Q: The target is a SAM-dependent methyltransferase from unclassified Flavobacteriales: MEKSKMKKMKWFENWFDSKYYQILYKNRNQEEAKLLIDNLINKFKPNKYSCFLDLCCGNGRHATYLNKQGFKVDGVDLSDKSLNIARKNKNQNLNFYCEDMREYVKNNKYDFILNLFTSFGYFETKQDNLRVIKNSCKSLKINGYFIIDFFNSEIIKKNIIEKEIKIINDIIFKINKSYDKEFIYKQIEINDKGSKYTFTEKVRLLNKSSFIDLSKGLNLRLEETFGDYYLNPFNELNSDRLIIVFKKINNYE

The starting binder is a nanobody: QLQLVESGGGLVQAGGSLRLSCTASGFSPRMGWFRQGPGKEREFVASIWAYGGGTYYADSVKGRFTISRDNAKNTLYLQMNSLKSEDTAVYYCAAFSLFFILGGGPGIEVDYWGKGTRVTVSS

Computed backbone of the complex, before any changes:
Amino acid sequence: MEKSKMKKMKWFENWFDSKYYQILYKNRNQEEAKLLIDNLINKFKPNKYSCFLDLCCGNGRHATYLNKQGFKVDGVDLSDKSLNIARKNKNQNLNFYCEDMREYVKNNKYDFILNLFTSFGYFETKQDNLRVIKNSCKSLKINGYFIIDFFNSEIIKKNIIEKEIKIINDIIFKINKSYDKEFIYKQIEINDKGSKYTFTEKVRLLNKSSFIDLSKGLNLRLEETFGDYYLNPFNELNSDRLIIVFKKINNYE
Amino acid sequence: QLQLVESGGGLVQAGGSLRLSCTASGFSPRMGWFRQGPGKEREFVASIWAYGGGTYYADSVKGRFTISRDNAKNTLYLQMNSLKSEDTAVYYCAAFSLFFILGGGPGIEVDYWGKGTRVTVSS
């Protein structure tokens, strides 16, 4: 639709559905995500039947956890493979939609919209990121919260390891990392018993002012910035994460 | 390439204590320990942030294990107290990724593993 649509639409779809993605990242620990969710609930004290949207919900683990806490939850993800796993836990208050988050809107439906990954960073254009934030604002109720969990770009750049080799199940992963002023890149060259593949992860380097800029002209007010899953204040030099909390405000505020 | 070398494993009686060490060939902001018991999947034990962001523990080890690090020596420690037979495992030092990909919620990805050190807790 826009420039380079065919190439950009395929890189993250091809990679996330690849068996090599699952092999490379099999040892991800999800317990810290549960900690983040628990601490957010404790801080914001959602009403008993608050409605949540889990944007880029993957296999639905966090959406399911929220639902078990008594909340109504919708999960949205582009990967139908991941959602087939998620739908095993579907109930009348836990629903999953295979949708592009750039296009997903449910006017004034959610008390909370969570984006616990760096989904804004994967889209090629600033316009795509603006579309996500605009649509999320439309989908929030007044006084609802949009909460974004992103990496701290300064720490990533400071501690980048440019070249590494991993061998997993006799599969060789040659990883080259680099960045420019807009993006960080992770090129993954795979040799699987003579079969060769290349994938490139590309994530936009967004900071606090980037997210503030993306919210300009919308009825969103910056409420908090946290630096880790314990919700300590954000410090650009030392924090692990950049967690941004926007509140949807009334036009007459 | 970051190299991670564990030490301090061994045989210990239930109720006893053991201290594991991991020397890294370079600095990593987030490090931790995983373990793999007989016939089980590798599981998270503890992690620590270099810049004062605190520590995180699996529920099974809270109150018994203490993770710490010496940034000047690039050395990670795990103090294990009140050991139980279910703590028997190969313990792996890990350096965590700070850059990770979308897919199923936030998590901690591991960039580098050590070779492991065996801990056996006898009854």
């Amino acid at each position: 639709m826009e420039k380079s649509k065919m190439k950009k639409m395929k890189w993250f779809e091809n990679w996330f559905d690849s068996k090599y993605y699952q092999i490379l990242y099999k040892n991800r620990n999800q317990e810290e995500a549960k900690l983040l969710i628990d601490n957010l609930i404790n801080k914001f004290k959602p009403n008993k039947y608050s409605c949540f949207l889990d944007l880029c919900c993957g296999n639905g683990r966090h959406a399911t956890y929220l639902n078990k806490q008594g909340f109504k939850v919708d999960g949205v993800d582009l990967s139908d493979k991941s959602l087939n796993i998620a739908r095993k836990n579907k109930n009348q208050n836990l629903n999953f939609y295979c949708e592009d988050m750039r296009e997903y809107v449910k006017n004034n439906k959610y008390d909370f919209i969570l984006n616990l990954f760096t989904s804004f960073g994967y889209f090629e254009t600033k316009q795509d990121n603006l579309r996500v934030i605009k649509n999320s604002c439309k989908s929030l109720k007044i006084n609802g919260y949009f909460i974004i969990d992103f990496f701290n770009s300064e720490i990533i750049k400071k501690n980048i390891i440019e070249k590494e080799i991993k061998i997993i199940n006799d599969i060789i992963f040659k990883i080259n990392k680099s960045y420019d002023k807009e993006f960080i890149y992770k090129q993954i060259e795979i040799n699987d018993k003579g079969s060769k593949y290349t994938f490139t992860e590309k994530v936009r380097l967004l900071n606090k002012s980037s997210f503030i800029d993306l919210s300009k002209g919308l009825n969103l007010r910056l409420e908090e910035t946290f630096g880790d899953y314990y919700l300590n204040p954000f410090n650009e030099l030392n924090s692990d994460r950049l967690i941004i909390v926007f509140k949807k405000i009334n036009n007459y505020e | 390439q970051l190299q991670l070398v564990e030490s301090g494993g061994g045989l210990v009686q239930a109720g006893g204590s053991l201290r594991l060490s991991c020397t890294a060939s370079g600095f990593s902001p987030r490090m931790g320990w995983f373990r793999q018991g007989p016939g089980k999947e590798r599981e998270f034990v503890a992690s620590i942030w270099a810049y004062g962001g605190g520590t995180y523990y699996a529920d099974s080890v809270k109150g018994r294990f203490t993770i710490s690090r010496d940034n000047a020596k690039n050395t990670l420690y795990l103090q294990m107290n009140s050991l139980k037979s279910e703590d028997t495992a190969v313990y792996y030092c890990a350096a965590f990724s700070l850059f990770f990909i979308l897919g199923g919620g936030p998590g901690i990805e591991v960039d580098y593993w050590g070779k492991g050190t065996r801990v056996t807790v006898s009854s």

How does it sit?

A: With each chain numbered sequentially, the binder's long third loop lays Phe99, Ile101 and Leu102 against a largely hydrophobic target surface. Binder Trp49, Tyr51 and Tyr56 add aromatic contacts, while its Arg30 and Asp111 form salt bridges. All structures and outcomes here are predictions, with no binding measurements behind them.

Q: What does the binder swap p.Tyr56Gln do?

A: It is predicted to weaken binding. Tyr56 rests against target Glu32 and Leu35, and glutamine probably cannot replace that broad ring, though the variant has no reliable placement to confirm this.

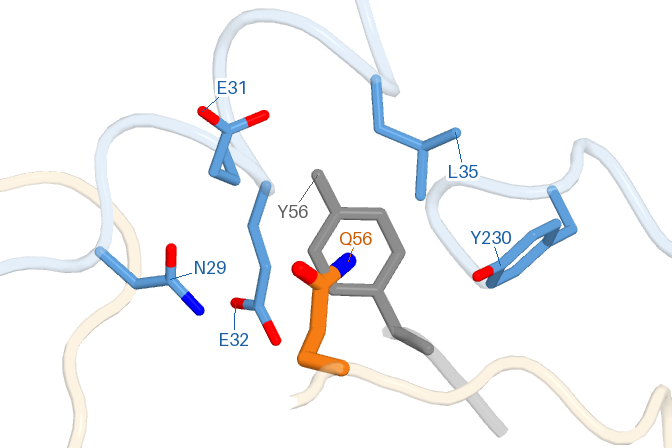
The p.Tyr56Gln swap, with the old side chain gray, the new one orange, and target residues including Glu32, Leu35 and Tyr230 blue. Here and below, any dashes link polar atoms that lie close in one sampled model; a bond that most other predictions lack is treated as absent in the text.

Q: And p.Tyr56Phe with p.Leu98Val?

A: The pair is computed to be strongly unfavorable. It removes a hydroxyl near target Glu32 and shortens the side chain touching target Asn159. Either could matter, and the resulting pose is uncertain.

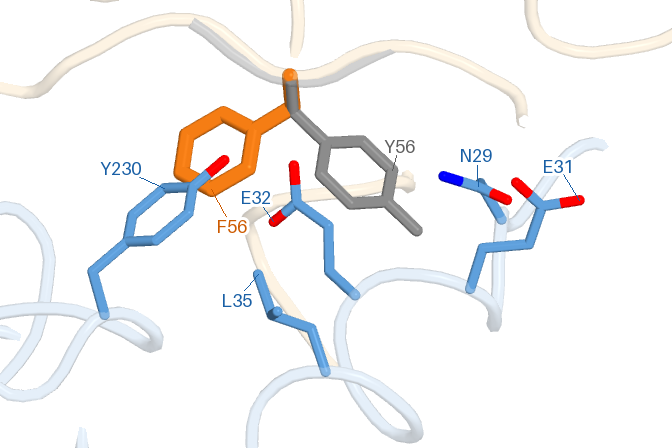
The p.Tyr56Phe swap, overlaid on the earlier pose beside target Glu32, Leu35 and Tyr230.

Q: How about p.Pro29Ala with p.Ile108Gln?

A: This is expected to be a much weaker binder. Originally, binder Pro29 meets target Asn159, and binder Ile108 meets target Asn29. Lost rigidity or hydrophobic surface may be responsible, but no dependable pose emerges.

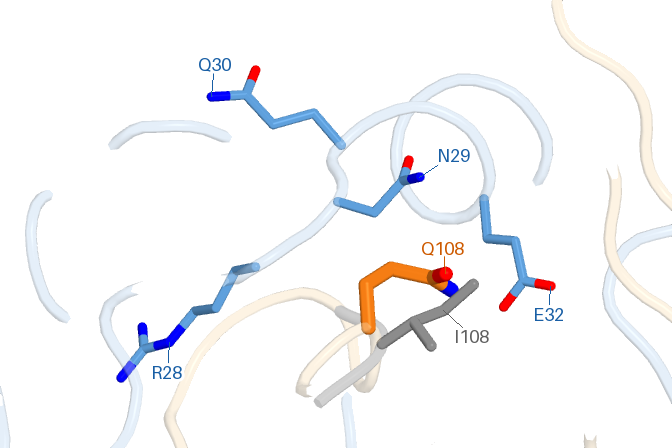
The p.Ile108Gln swap near target Arg28, Asn29 and Glu32.

Q: What happens with p.Trp49Tyr?

A: It underperforms in silico. Trp49 touches target Ile155 and Asp240 and hydrogen-bonds to the target's Asn238 backbone. Tyrosine may be unable to span those partners, although its placement is unresolved.

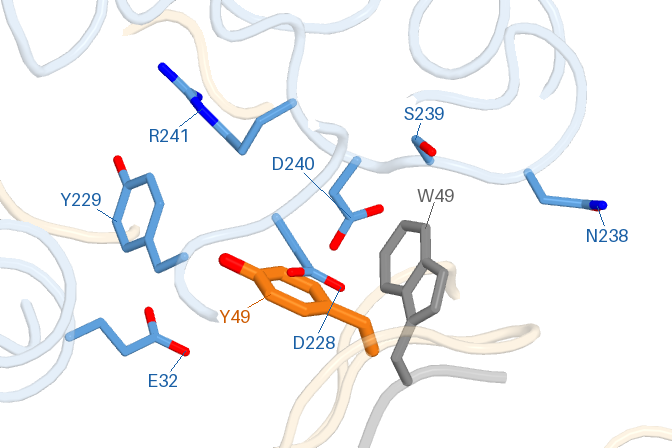
The p.Trp49Tyr swap beside target Asn238, Ser239 and Asp240.

Q: And p.Phe100Pro?

A: It is predicted to strengthen binding and becomes the current lead. Phenylalanine leans on target Arg241, whereas proline nestles against target Thr118, Phe151 and Ile184. Binder Phe99 gains target Ile160 and Lys177 while leaving Val203. Proline restricts the backbone, which may hold the loop in a shape suited to this surface.

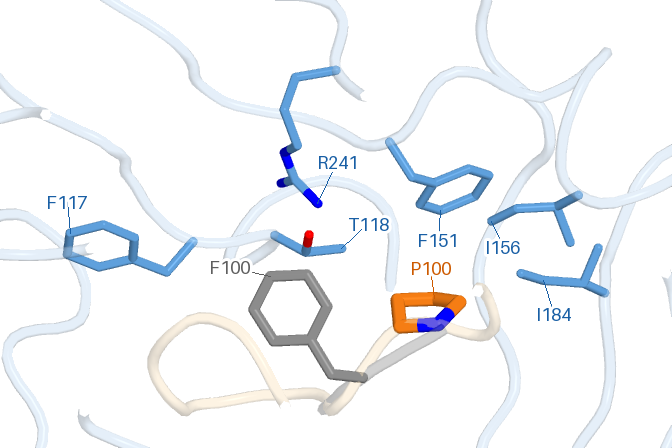
The p.Phe100Pro swap among target Thr118, Phe151, Ile184 and Arg241.

Q: What does p.Val110His do to that lead?

A: It is expected to reduce affinity sharply. Valine only grazes target Lys166, while histidine hydrogen-bonds to the target's Asn27 backbone. Meanwhile, binder Pro100 loses target Thr118 and Ile184, suggesting that the new bond comes at the cost of the loop's seating.

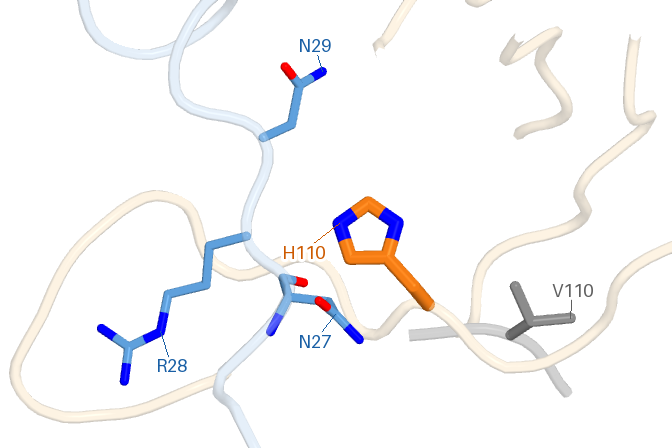
The p.Val110His swap near target Asn27, Arg28 and Asn29.

Q: How does p.Trp49Tyr fare with p.Leu102Phe?

A: The combination underperforms badly in silico, with no trustworthy pose. In the current lead, Trp49 bonds to target Asn238, and Leu102 touches target Trp11, Phe16, Glu201 and Val203. Tyr49 was already unfavorable alone, so this trial cannot establish what Phe102 contributes.

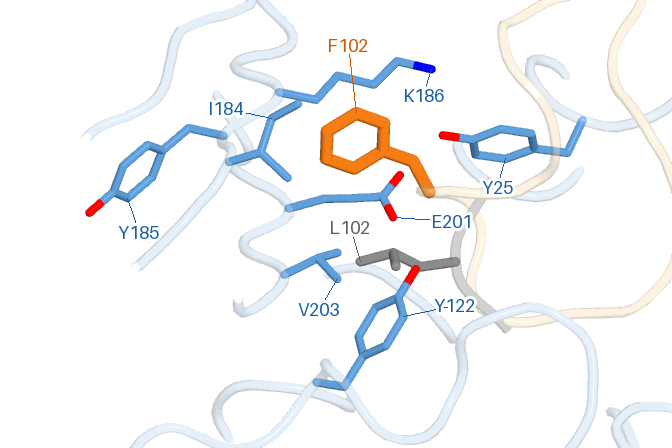
The p.Leu102Phe swap with target Tyr25, Tyr122, Glu201 and Val203.

Q: What about p.Pro29Tyr?

A: It is computed to be highly unfavorable. The contact moves from target Asn159 to Ile155, while binder Trp49 loses target Ile155, Ser239 and its bond to Asn238. The bulky tyrosine may be crowding the tryptophan out.

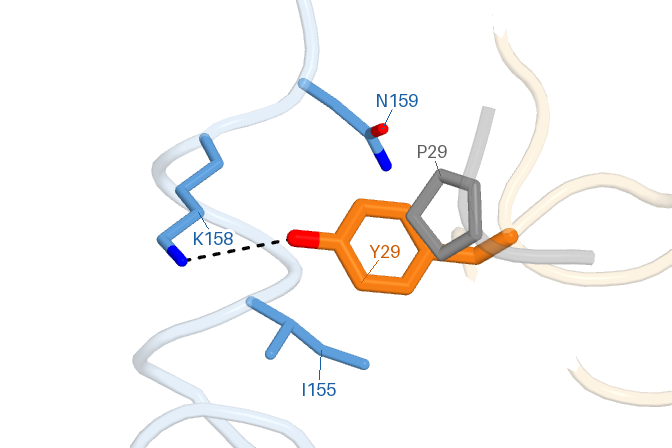
The p.Pro29Tyr swap beside target Ile155, Lys158 and Asn159.

Q: And p.Trp49Ser with p.Phe99Tyr?

A: Together they are predicted to weaken binding greatly. Serine removes the ring lying against target Ile155, and tyrosine adds a hydroxyl where Phe99 meets target Ile156, Ile160 and Ile184. Both could be costly, but the complex is too uncertain to interpret.

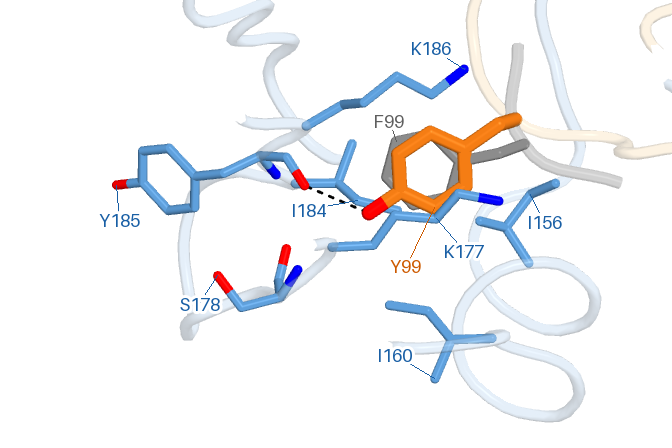
The p.Phe99Tyr swap among target Ile156, Ile160 and Ile184.

Q: What comes of p.Tyr51Arg?

A: A much weaker binder is expected. Arginine still touches target Asn238, but binder Trp49 loses its bond there, and binder Arg30 loses its salt bridge to target Asp240. The swap appears to unsettle its neighbors despite keeping its own contact.

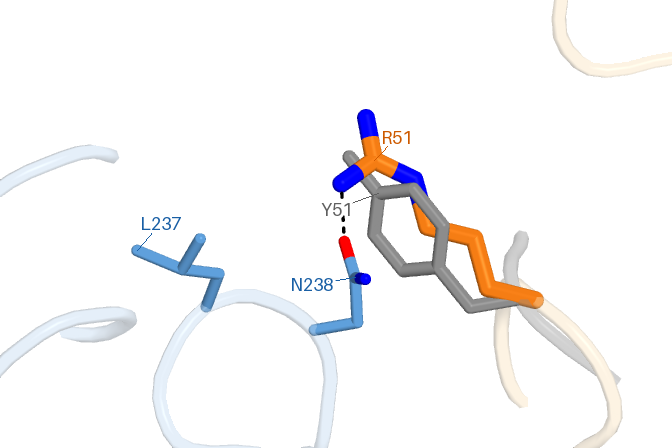
The p.Tyr51Arg swap beside target Leu237 and Asn238.

Q: How about p.Leu102Phe with p.Tyr112Ser?

A: This pair outperforms the current lead in silico, and both swaps carry forward. Phe102 keeps leucine's backbone bond to target Tyr21 and reaches more of an aromatic pocket, adding target Phe12, Trp15 and Tyr122 to Trp11 and Phe16. Ser112 gives up tyrosine's contact with target Ile161. Better ring packing is a plausible cause, but neither swap is tested alone.

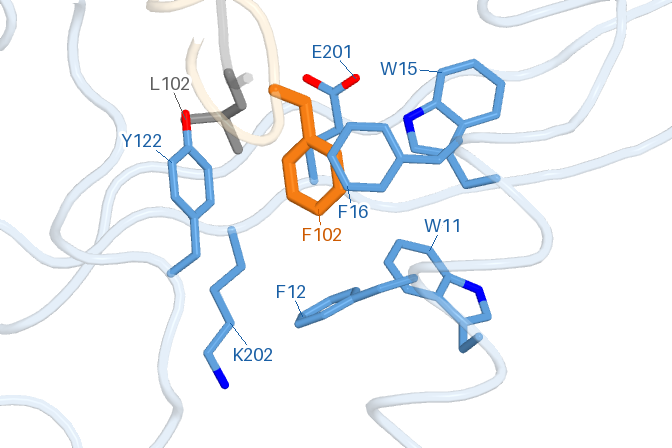
The p.Leu102Phe swap among target Trp11, Phe12, Trp15, Phe16 and Tyr122.

Q: What do p.Phe99Met and p.Val110Pro do?

A: They are expected to reduce affinity greatly, and the binder sits differently. Met99 leaves phenylalanine's isoleucine-rich patch for target Leu24, Lys166 and Ile175. Pro110 loses valine's backbone bond to target Lys166, perhaps because proline constrains the chain and lacks an amide hydrogen.

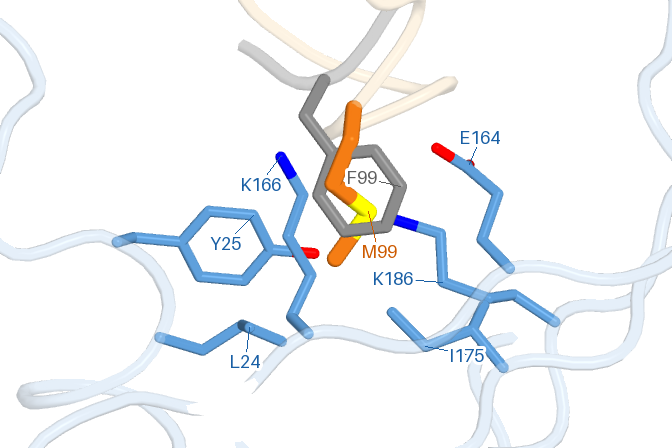
The p.Phe99Met swap near target Leu24, Lys166 and Ile175, with the old binder overlaid on the new pose.

Q: And p.Phe27His with p.Tyr51Thr?

A: That variant is computed to be very unfavorable. Binder Phe27 skims target Asn159 and binder Tyr51 rests on target Asn238, but neither replacement holds a lasting contact. Binder Gly103 and Gly104 also lose backbone bonds to target Tyr122, so the disturbance seems to spread.

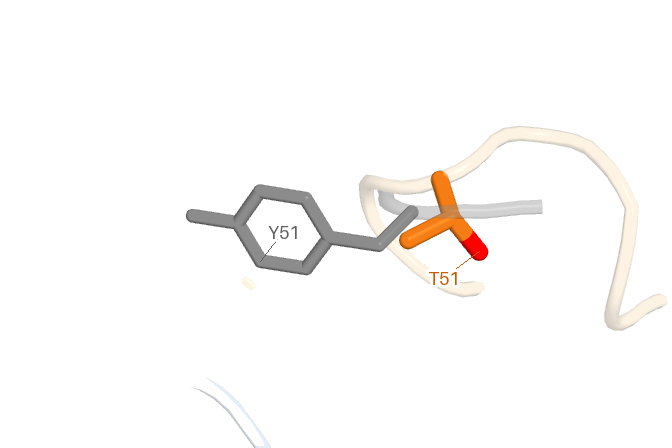
The p.Tyr51Thr swap, with the old binder overlaid on the new pose and no target residue near enough to draw.

Q: What about p.Ile108Tyr?

A: It is expected to enhance affinity and joins the current lead. Isoleucine touches target Glu32 and shares a backbone bond with target Asn29, whereas tyrosine only brushes those residues and target Asn27. Backbone bonds elsewhere in the loop also disappear, so the contacts do not explain the gain.

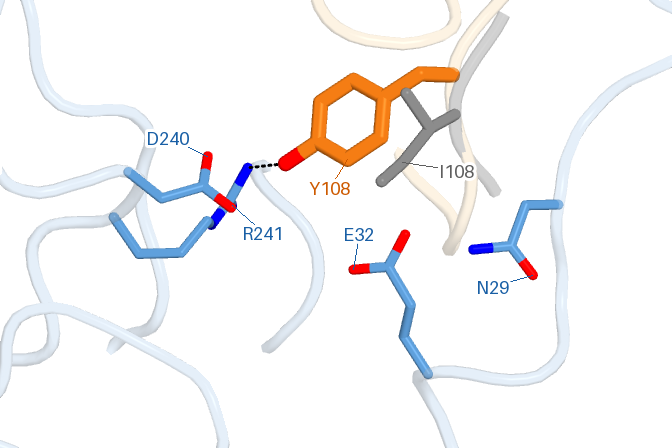
The p.Ile108Tyr swap near target Asn29, Glu32, Asp240 and Arg241.

Q: How do p.Phe99Tyr and p.Asp111Pro fare?

A: They are predicted to weaken binding severely. Proline removes the charge that pairs Asp111 with target Lys166 and Lys177, and tyrosine again brings a hydroxyl to a largely nonpolar site. No reliable pose results, and the effects cannot be separated.

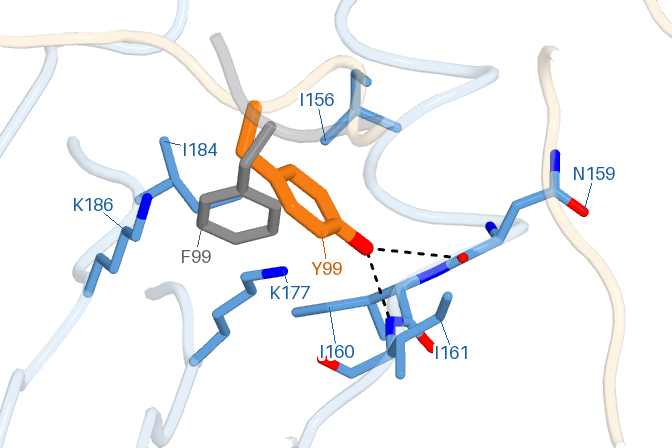
The p.Phe99Tyr swap beside target Ile156, Ile160, Lys177 and Ile184.

Q: And p.Phe99Asn with p.Pro100Leu?

A: In silico, this underperforms by a wide margin. Small, polar Asn99 makes only glancing contact with target Tyr25 and Ile156. Leu100 trades proline's target partners, Thr118 and Phe151, for Ile184 and Lys186. Both hydrophobic burial and loop shape may suffer.

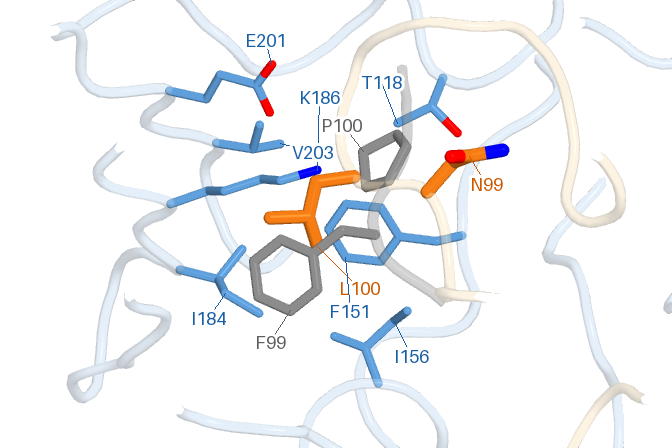
The p.Phe99Asn and p.Pro100Leu swaps among target Thr118, Phe151, Ile156, Ile184 and Lys186.

Q: What does p.Val110Ser do?

A: It is expected to make a far weaker binder. The backbone bond to target Lys166 fades to a light touch, and binder Leu98 and Phe102 lose target Asn159 and Phe12, respectively. Given the histidine and proline variants too, valine's branched, nonpolar side chain may support the loop's shape.

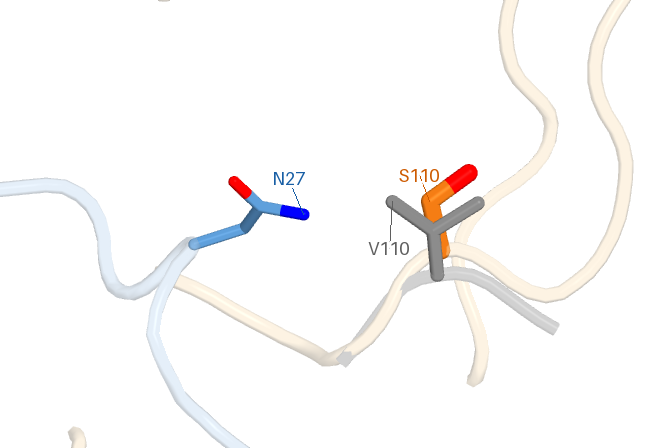
The p.Val110Ser swap near target Asn27.

Q: Which design ranks highest overall?

A: The one carrying p.Phe100Pro, p.Leu102Phe, p.Ile108Tyr and p.Tyr112Ser. It is expected to be a far stronger binder than the start, and its interface is confidently predicted.

Its sequence is: QLQLVESGGGLVQAGGSLRLSCTASGFSPRMGWFRQGPGKEREFVASIWAYGGGTYYADSVKGRFTISRDNAKNTLYLQMNSLKSEDTAVYYCAAFSLFPIFGGGPGYEVDSWGKGTRVTVSS

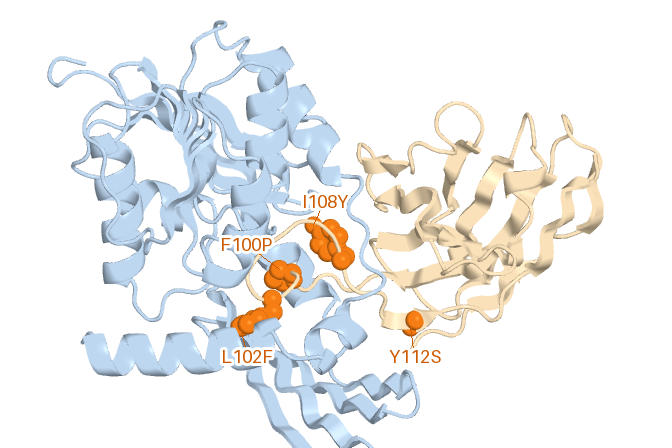
The whole final complex, with the target pale blue, the binder pale orange and side chains that differ from the start as orange spheres.

Q: So what does this target want from a binder?

A: The predictions favor a well-shaped hydrophobic loop. Binder Phe99 covers target Ile156, Ile160 and Ile184, binder Pro100 sits against target Thr118 and Phe151, and binder Phe102 fills the aromatic pocket. Binder Val110 offers a backbone bond to target Lys166, while Asp111 supplies negative charge for the target's lysines. Binder Tyr108 is favored for unclear reasons. Support for Phe99, Phe102 and Asp111 is less direct, since they change only in paired swaps.

Outside that loop, the predictions favor aromatic binder residues: Trp49 and Tyr51 by target Asn238, and Tyr56 by target Glu32 and Leu35. They disfavor shrinking those rings or replacing them with polar chains, adding bulk at binder Pro29, and making binder Val110 polar. A new contact is best judged alongside what the rest of the interface gives up for it.